# Shaping a minibinder against a bacterial N-acetyltransferase

On this N-acetyltransferase from Enterobacteriaceae, greasy side chains lie close to charged ones across helices, strands and loops. The chemical problem was to cover nonpolar surface without leaving polar groups buried and unpaired. All structures and binding effects described here were computed, and none was measured.

Target sequence: MVDKHEEITLPIVLSCNYQSDITYPGQKQFDCGNPVIDKFVRASLKKSVRNSDCAAKALIDRQSGELIGICTFTAYSLEKQRVSGVLQGSQPSEIGVVRLVMLGVARKYQKRGFGQDLLCDFFEHVKRIHQALPIKGVYL

Starting binder, 77 residues: MEIIIELKDGEITFKIGNIPFFSDDPEVFAVLLDAWFKVSNGDKEKNEIFESDGDKYRVDVIKDDDGKVFASLEKLN

Modelled complex:
Amino acid sequence: MVDKHEEITLPIVLSCNYQSDITYPGQKQFDCGNPVIDKFVRASLKKSVRNSDCAAKALIDRQSGELIGICTFTAYSLEKQRVSGVLQGSQPSEIGVVRLVMLGVARKYQKRGFGQDLLCDFFEHVKRIHQALPIKGVYL
Amino acid sequence: MEIIIELKDGEITFKIGNIPFFSDDPEVFAVLLDAWFKVSNGDKEKNEIFESDGDKYRVDVIKDDDGKVFASLEKLN
């Protein structure tokens, strides 16, 4: 098991918003071991982002440009009844959230803490989204 | 089980349905959710002990026979 405090050599990585007009080396052969995620990343992610059906955070190997991992999310709305036991107090009838949909790290980069790195970057991104839009949080 | 991570006053607080847990450390949530996704996507269980900002934590995530995923996060001394 790999974490941030273990003494191992990690590739230099870049965290960025996935952009549909950029070609990311390795995306067409992305293999995280989950065939649903792999198929989506290979065949659908670019189009989904282009059409504003989802957004994504990406980790990139800075040296090679290769796609290390992906985290996808979308705008989502919940009826307040679905969260009555979680969110307290008076709530509007519809609750704005960010839905976290997929998380995948390519096999060759796994067990190095990159999934956690993606999620940390995603949460900082959600804080920035929260500054611009009235969302209550993240939904899974 | 539905997971909502609430944003309040620029801080992140973690809530899992009716299971109370609180932390304002995003790394703790990242470890928990990474484990959640791995179990949700195929693993039967995931457990791990980690440190963040000088504190130790235990994450346990399991999937029951009906496919429902349960998670716990405990701060260790």

The starting design, which had no reliably predicted binding pose, served as the first baseline. Each variant was built on the baseline, the best design so far, and compared with it. Substitutions always refer to the binder.

## 1. L7V

L7V ranked about level with the baseline and was not kept. Shortening this side chain in the first strand left the binder's placement uncertain, so there were no dependable contacts to interpret.

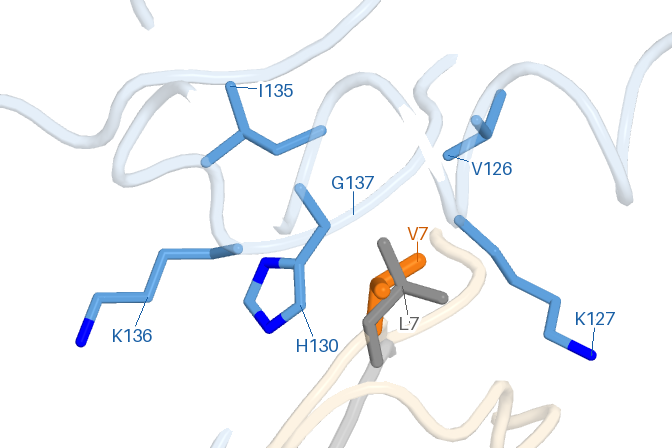
L7V near target V126, K127 and H130, with the old side chain gray, the new one orange and target residues blue. Here and below, any dashes link polar atoms that lie close in one sampled model; only those that persist from model to model count as bonds in the text.

## 2. L33Q

L33Q was predicted to bind worse and was dropped. It put a polar amide in place of a hydrocarbon in the first helix, but neither design docked convincingly, so contacts could not explain the loss.

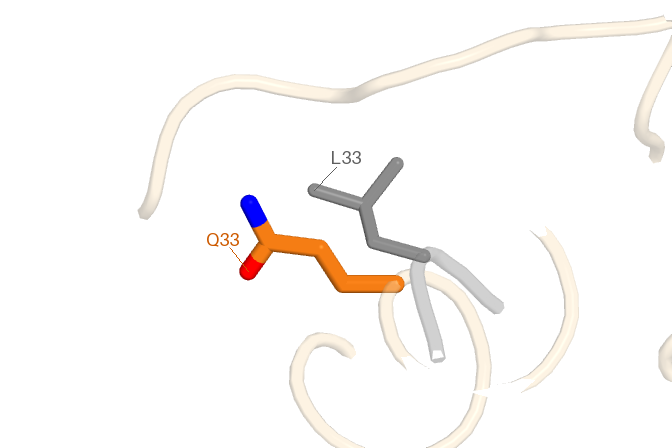
L33Q, with the old binder overlaid on the new pose and no target residue close enough to draw.

## 3. E6R, F37L, N41G and E51K

Together, E6R, F37L, N41G and E51K underperformed in silico and were discarded. They reversed charges on two strands and trimmed two helix side chains. The pose stayed unresolved, and no single substitution could be blamed.

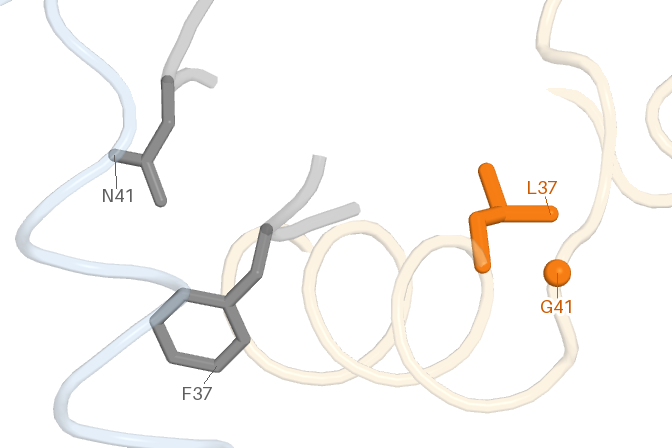
F37L and N41G, with the old binder overlaid on the new pose and no target residue nearby.

## 4. I4F and L33V

I4F with L33V was predicted to bind better and became the baseline. A defined pose emerged. In the first strand, F4 nestled among target V83, V86, L87, V97 and K136 through Y139, while V33 in the helix met target L119, F123 and L140. Both plausibly buried nonpolar surface, though their contributions were not separated.

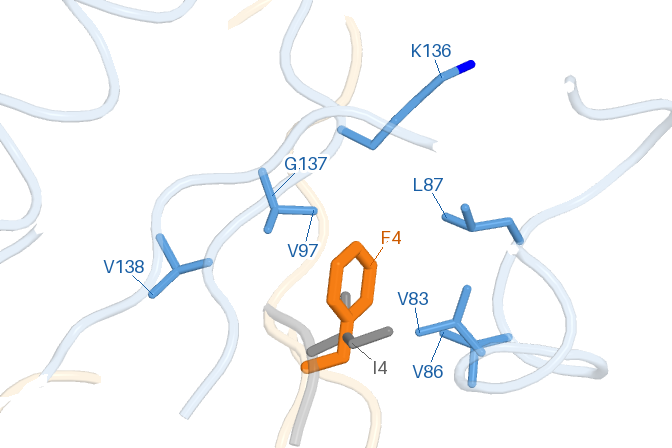
I4F among target V83, V86, L87, V97 and V138.

## 5. G10Q and I12E

G10Q plus I12E ranked far worse, so the baseline stood. Loop residue G10 had grazed target K127 and H130, and I12, in the second strand, had rested against target F123 and K127. Now the pose became unreliable. Burying a carboxylate beside an aromatic ring may have been costly, as may losing glycine's flexibility.

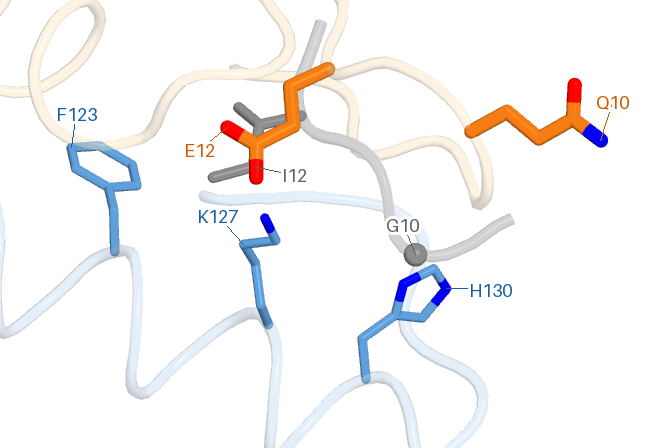
I12E and G10Q near target F123, K127 and H130.

## 6. E27R

E27R was predicted to boost binding and was adopted. The helix glutamate had only brushed target C120, whereas arginine lay against it and formed a salt bridge with target D117. Supplying a positive partner for that acid probably explained the gain.

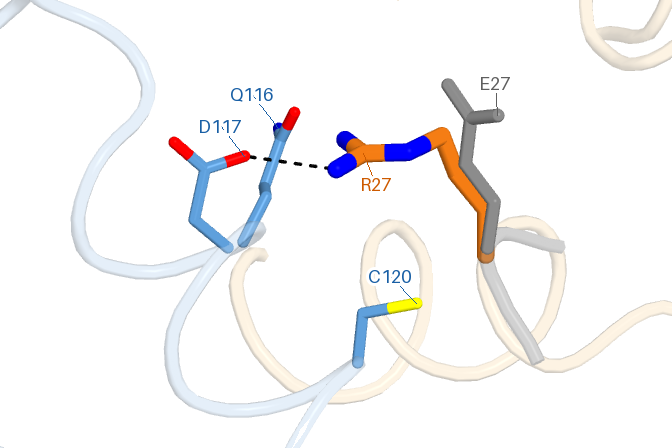
E27R beside target Q116, D117 and C120.

## 7. A30H

With A30H, predicted binding was far weaker, and the variant was rejected. The small helix alanine had sat against target L119 and C120, and histidine left no trustworthy pose. The two helices probably approached too closely to admit a ring.

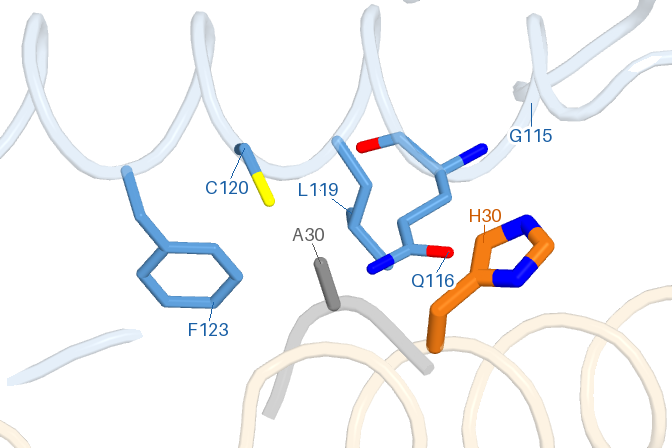
A30H facing target Q116, L119, C120 and F123.

## 8. E2D and I5T

E2D and I5T were predicted to diminish binding and were not retained. Near the binder's N-terminus, D2 preserved glutamate's salt bridge to target R82 and hydrogen bond to target Y139. In the first strand, T5 kept the backbone pairing with target V138 and added a hydrogen bond there, but lost isoleucine's contact with target F123. That lost nonpolar contact seemed the likelier cause.

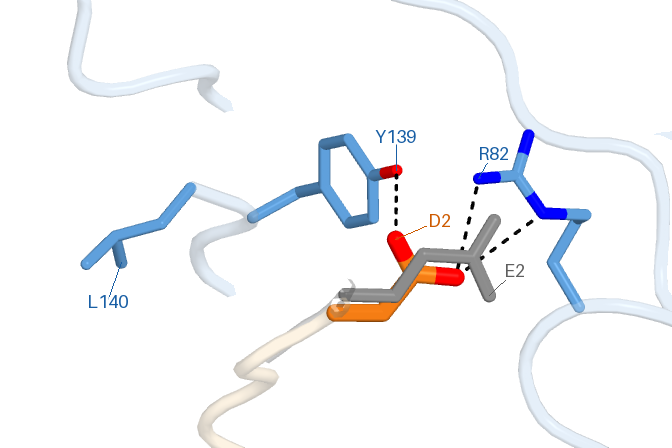
E2D near target R82, Y139 and L140.

## 9. M1L, L7F, A30F and D34N

The combination of M1L, L7F, A30F and D34N ranked far worse and was abandoned. M1 had lacked a lasting contact, L7 had lain against target V126, K127, H130 and G137, and helix residue D34 had touched target Q116. No credible pose survived. Given the A30H result, crowding by F30 was a reasonable suspect, though untested alone.

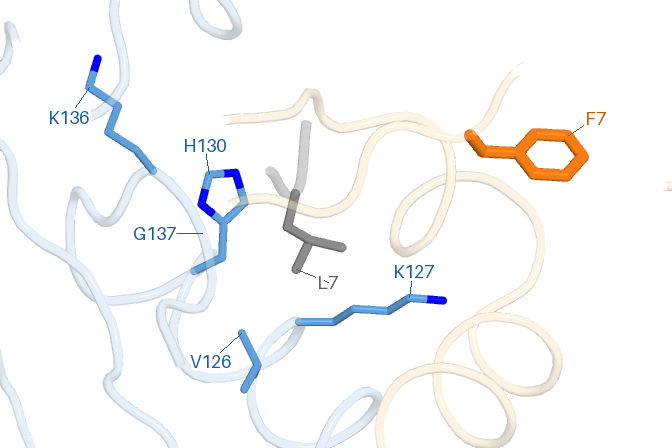
L7F near target V126, K127 and H130, with the variant overlaid on the earlier pose.

## 10. L7M and E48Q

L7M with E48Q left predicted binding essentially unchanged, and the baseline remained. Methionine reproduced leucine's contacts, including the backbone hydrogen bond to target K136. In the fourth strand, Q48 gave up glutamate's hydrogen bond to target Q116, suggesting that this bond mattered little.

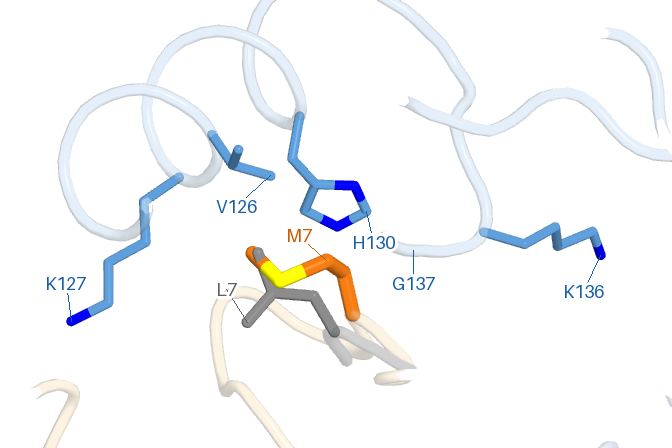
L7M beside target V126, K127, H130 and K136.

## 11. E2K and L7I

E2K and L7I performed on a par with the baseline in silico and were not carried forward. K2 lost the salt bridge to target R82 and came near the like-charged target R99. I7 lost contact with target K127 but kept its backbone bond. The terminal salt bridge therefore appeared dispensable.

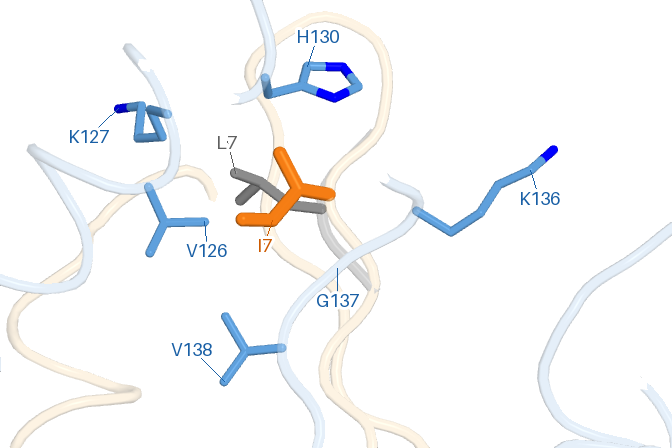
L7I beside target V126, K127, H130 and G137.

## 12. E2G, F4L, L7A and F29W

E2G, F4L, L7A and F29W together ranked about the same, leaving the baseline in place. G2 and A7 had no persistent contacts, and L4 only skimmed target V86 and V138. In the helix, W29 kept phenylalanine's contact with target F123 and also reached target K127, to which binder D24 gained a backbone hydrogen bond. These gains may have compensated, but the contacts did not readily explain why so much loss was tolerated.

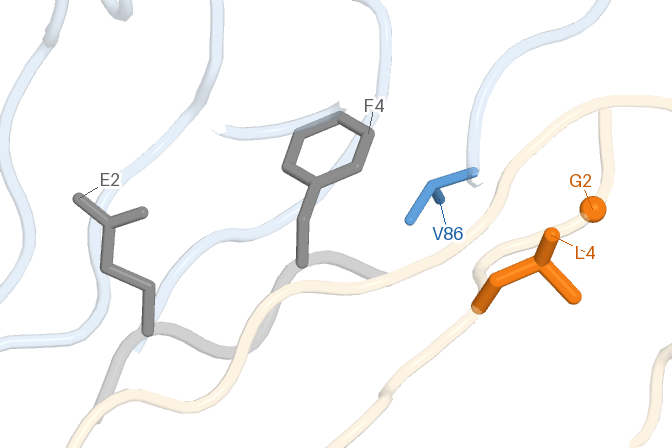
F4L and E2G with target V86, the old binder overlaid on the new pose.

## 13. E48L

E48L outperformed the baseline in silico and replaced it. Leucine lost the hydrogen bond to target Q116 and made no stable contact itself. Elsewhere, binder R27 and N41 gained hydrogen bonds to target Q116 and N34, respectively, while binder E2 lost its salt bridge and I3 its backbone bond to target L140. Any benefit was probably indirect.

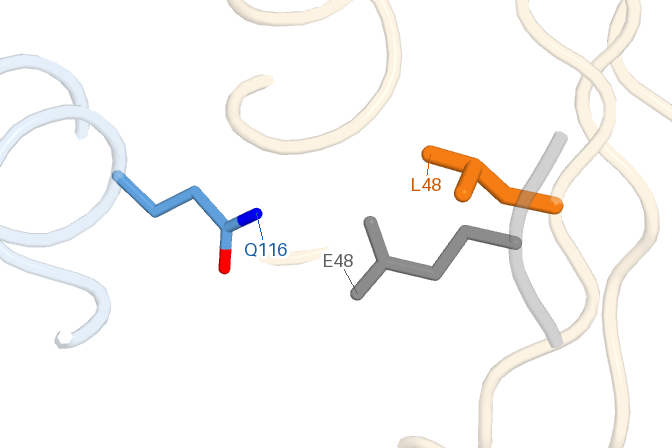
E48L near target Q116.

## 14. I5L and P26S

The variant carrying I5L and P26S was predicted to bind more tightly and became the baseline. L5 kept the contact with target F123 and the backbone bond to target V138. In the helix, proline had hardly engaged the target, but S26 hydrogen-bonded to target E124 and K127. The binder's E2 salt bridge and I3 backbone bond also returned. Serine's hydroxyl offered a plausible explanation, although it was never tested alone.

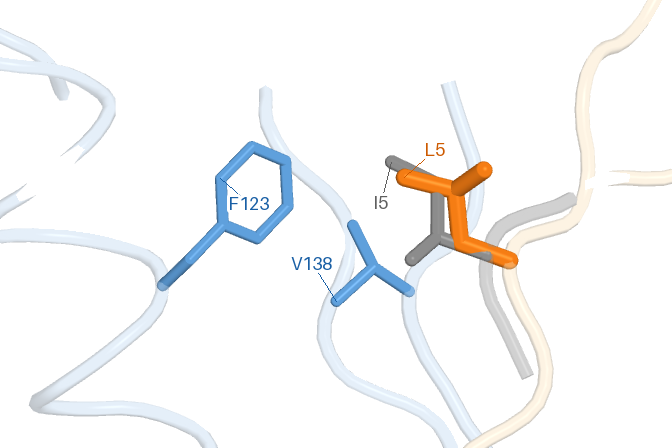
I5L beside target F123 and V138.

## 15. D24R and V33N

D24R with V33N was predicted to bind far worse and was set aside. Loop residue 24 kept its backbone bond to target K127, but N33 made only glancing contact with target L119, F123 and L140, which valine had covered. An amide probably suited this greasy patch poorly, consistent with L33Q, though arginine near the target lysine may also have hurt.

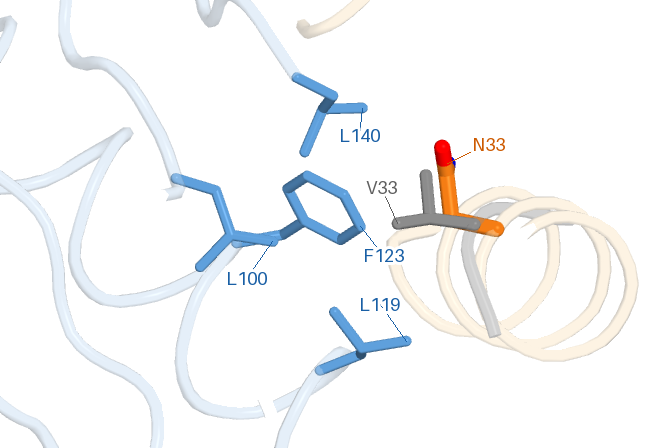
V33N facing target L100, L119, F123 and L140.

## 16. R27K and F29L

R27K and F29L underperformed by a wide margin in silico and were not kept. Lysine retained the positive charge but lost the salt bridge to target D117. L29 still touched target F123, and binder D34 lost a hydrogen bond to target Q116. Arginine's reach, the aromatic ring at position 29, or both may have mattered.

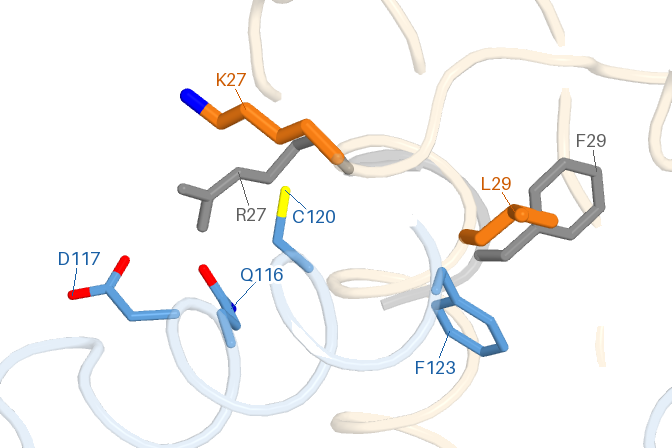
R27K and F29L near target Q116, D117, C120 and F123.

## 17. W36V

W36V made little difference to predicted binding, and tryptophan stayed. The large helix side chain had leaned on target L140, which valine scarcely reached. That contact apparently contributed little.

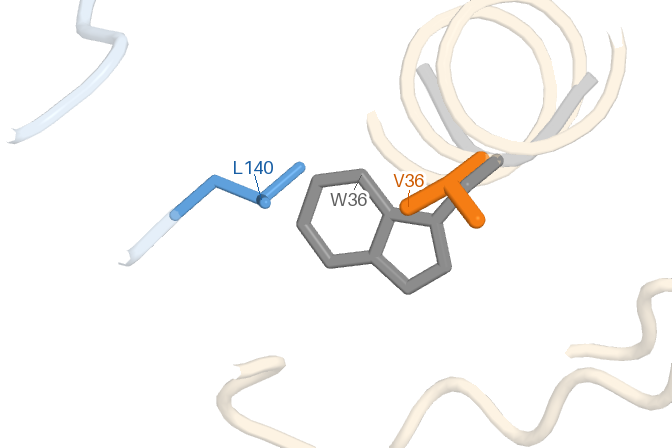
W36V beside target L140.

## 18. I3L, I12F, D24S and D53N

I3L, I12F, D24S and D53N ranked better as a group and were adopted. L3 and S24 kept their backbone bonds to target L140 and K127, respectively, and loop residue 53 stayed out of contact. F12 added target V126 and V138 to isoleucine's contacts with F123 and K127. This broader nonpolar coverage may have helped, even as binder S26 lost its bond to target K127.

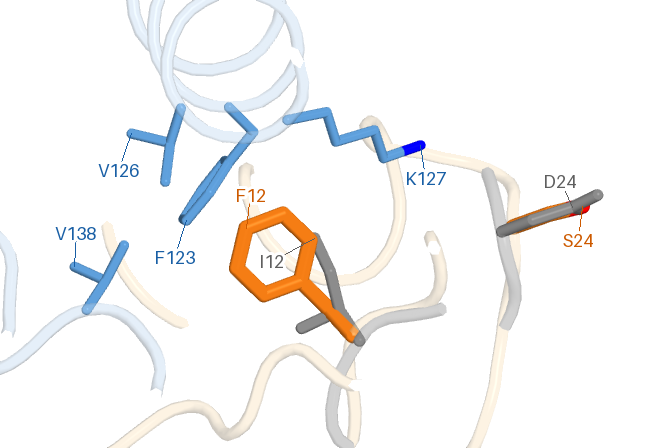
I12F and D24S with target F123, V126, K127 and V138.

## 19. F21V and K68E

F21V with K68E was predicted to bind better and was kept. Neither strand position had lasting target contact before or after. Binder S26 regained its bond to target K127, while R27 and D34 lost some contacts, so the interface offered no clear explanation.

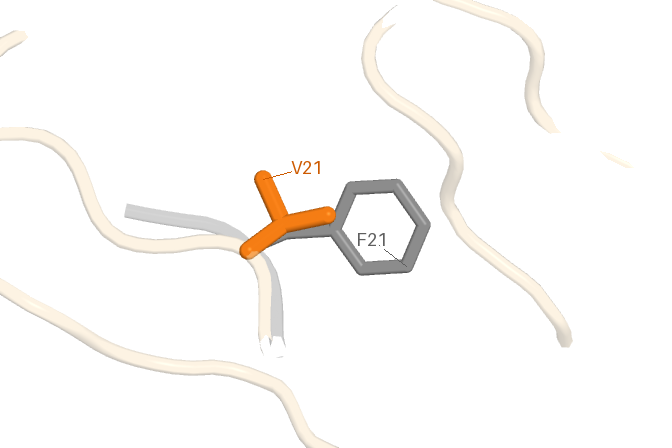
F21V, with no target residue close enough to draw.

## What the predictions favored

The variant from step 19 was the best overall. It ranked far better than the start and had a confidently predicted interface.

Final binder: MELFLELKDGEFTFKIGNIPVFSSDSRVFAVLVDAWFKVSNGDKEKNLIFESNGDKYRVDVIKDDDGEVFASLEKLN

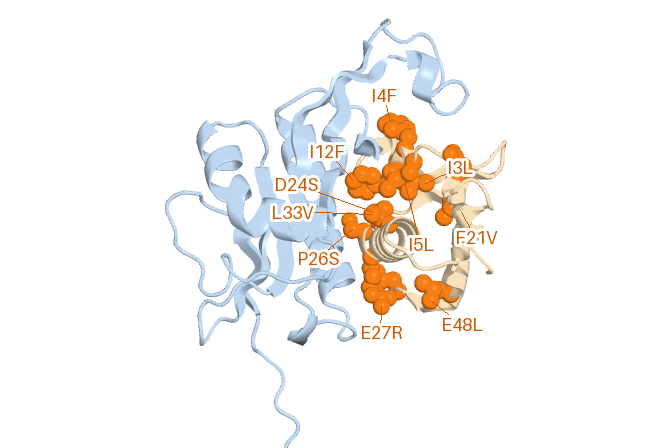
The final complex, with the target pale blue, the binder pale orange and side chains that differ from the start shown as orange spheres.

The predictions favored a binder strand pairing through L3, L5 and L7 with the backbone of target L140, V138 and K136. Nonpolar side chains surrounded this pairing: F4 by target V83, V86 and L87, and L5 and F12 by target F123. Position 7 tolerated several aliphatic residues, and F4 was replaceable in one combination.

Along the binder helix, the preferred pattern was an aromatic at 29, a small alanine at 30, a compact nonpolar valine at 33, and F37 against target L100, L103 and L140. At the polar rim, S26 paired with target E124 and K127. Arginine was favored at 27, although its salt bridge to target D117 was not among the final design's contacts.

The changes to avoid were rings at position 30 and polar or charged side chains at 5, 12 and 33, with the caveat that only A30H and L33Q were tested alone.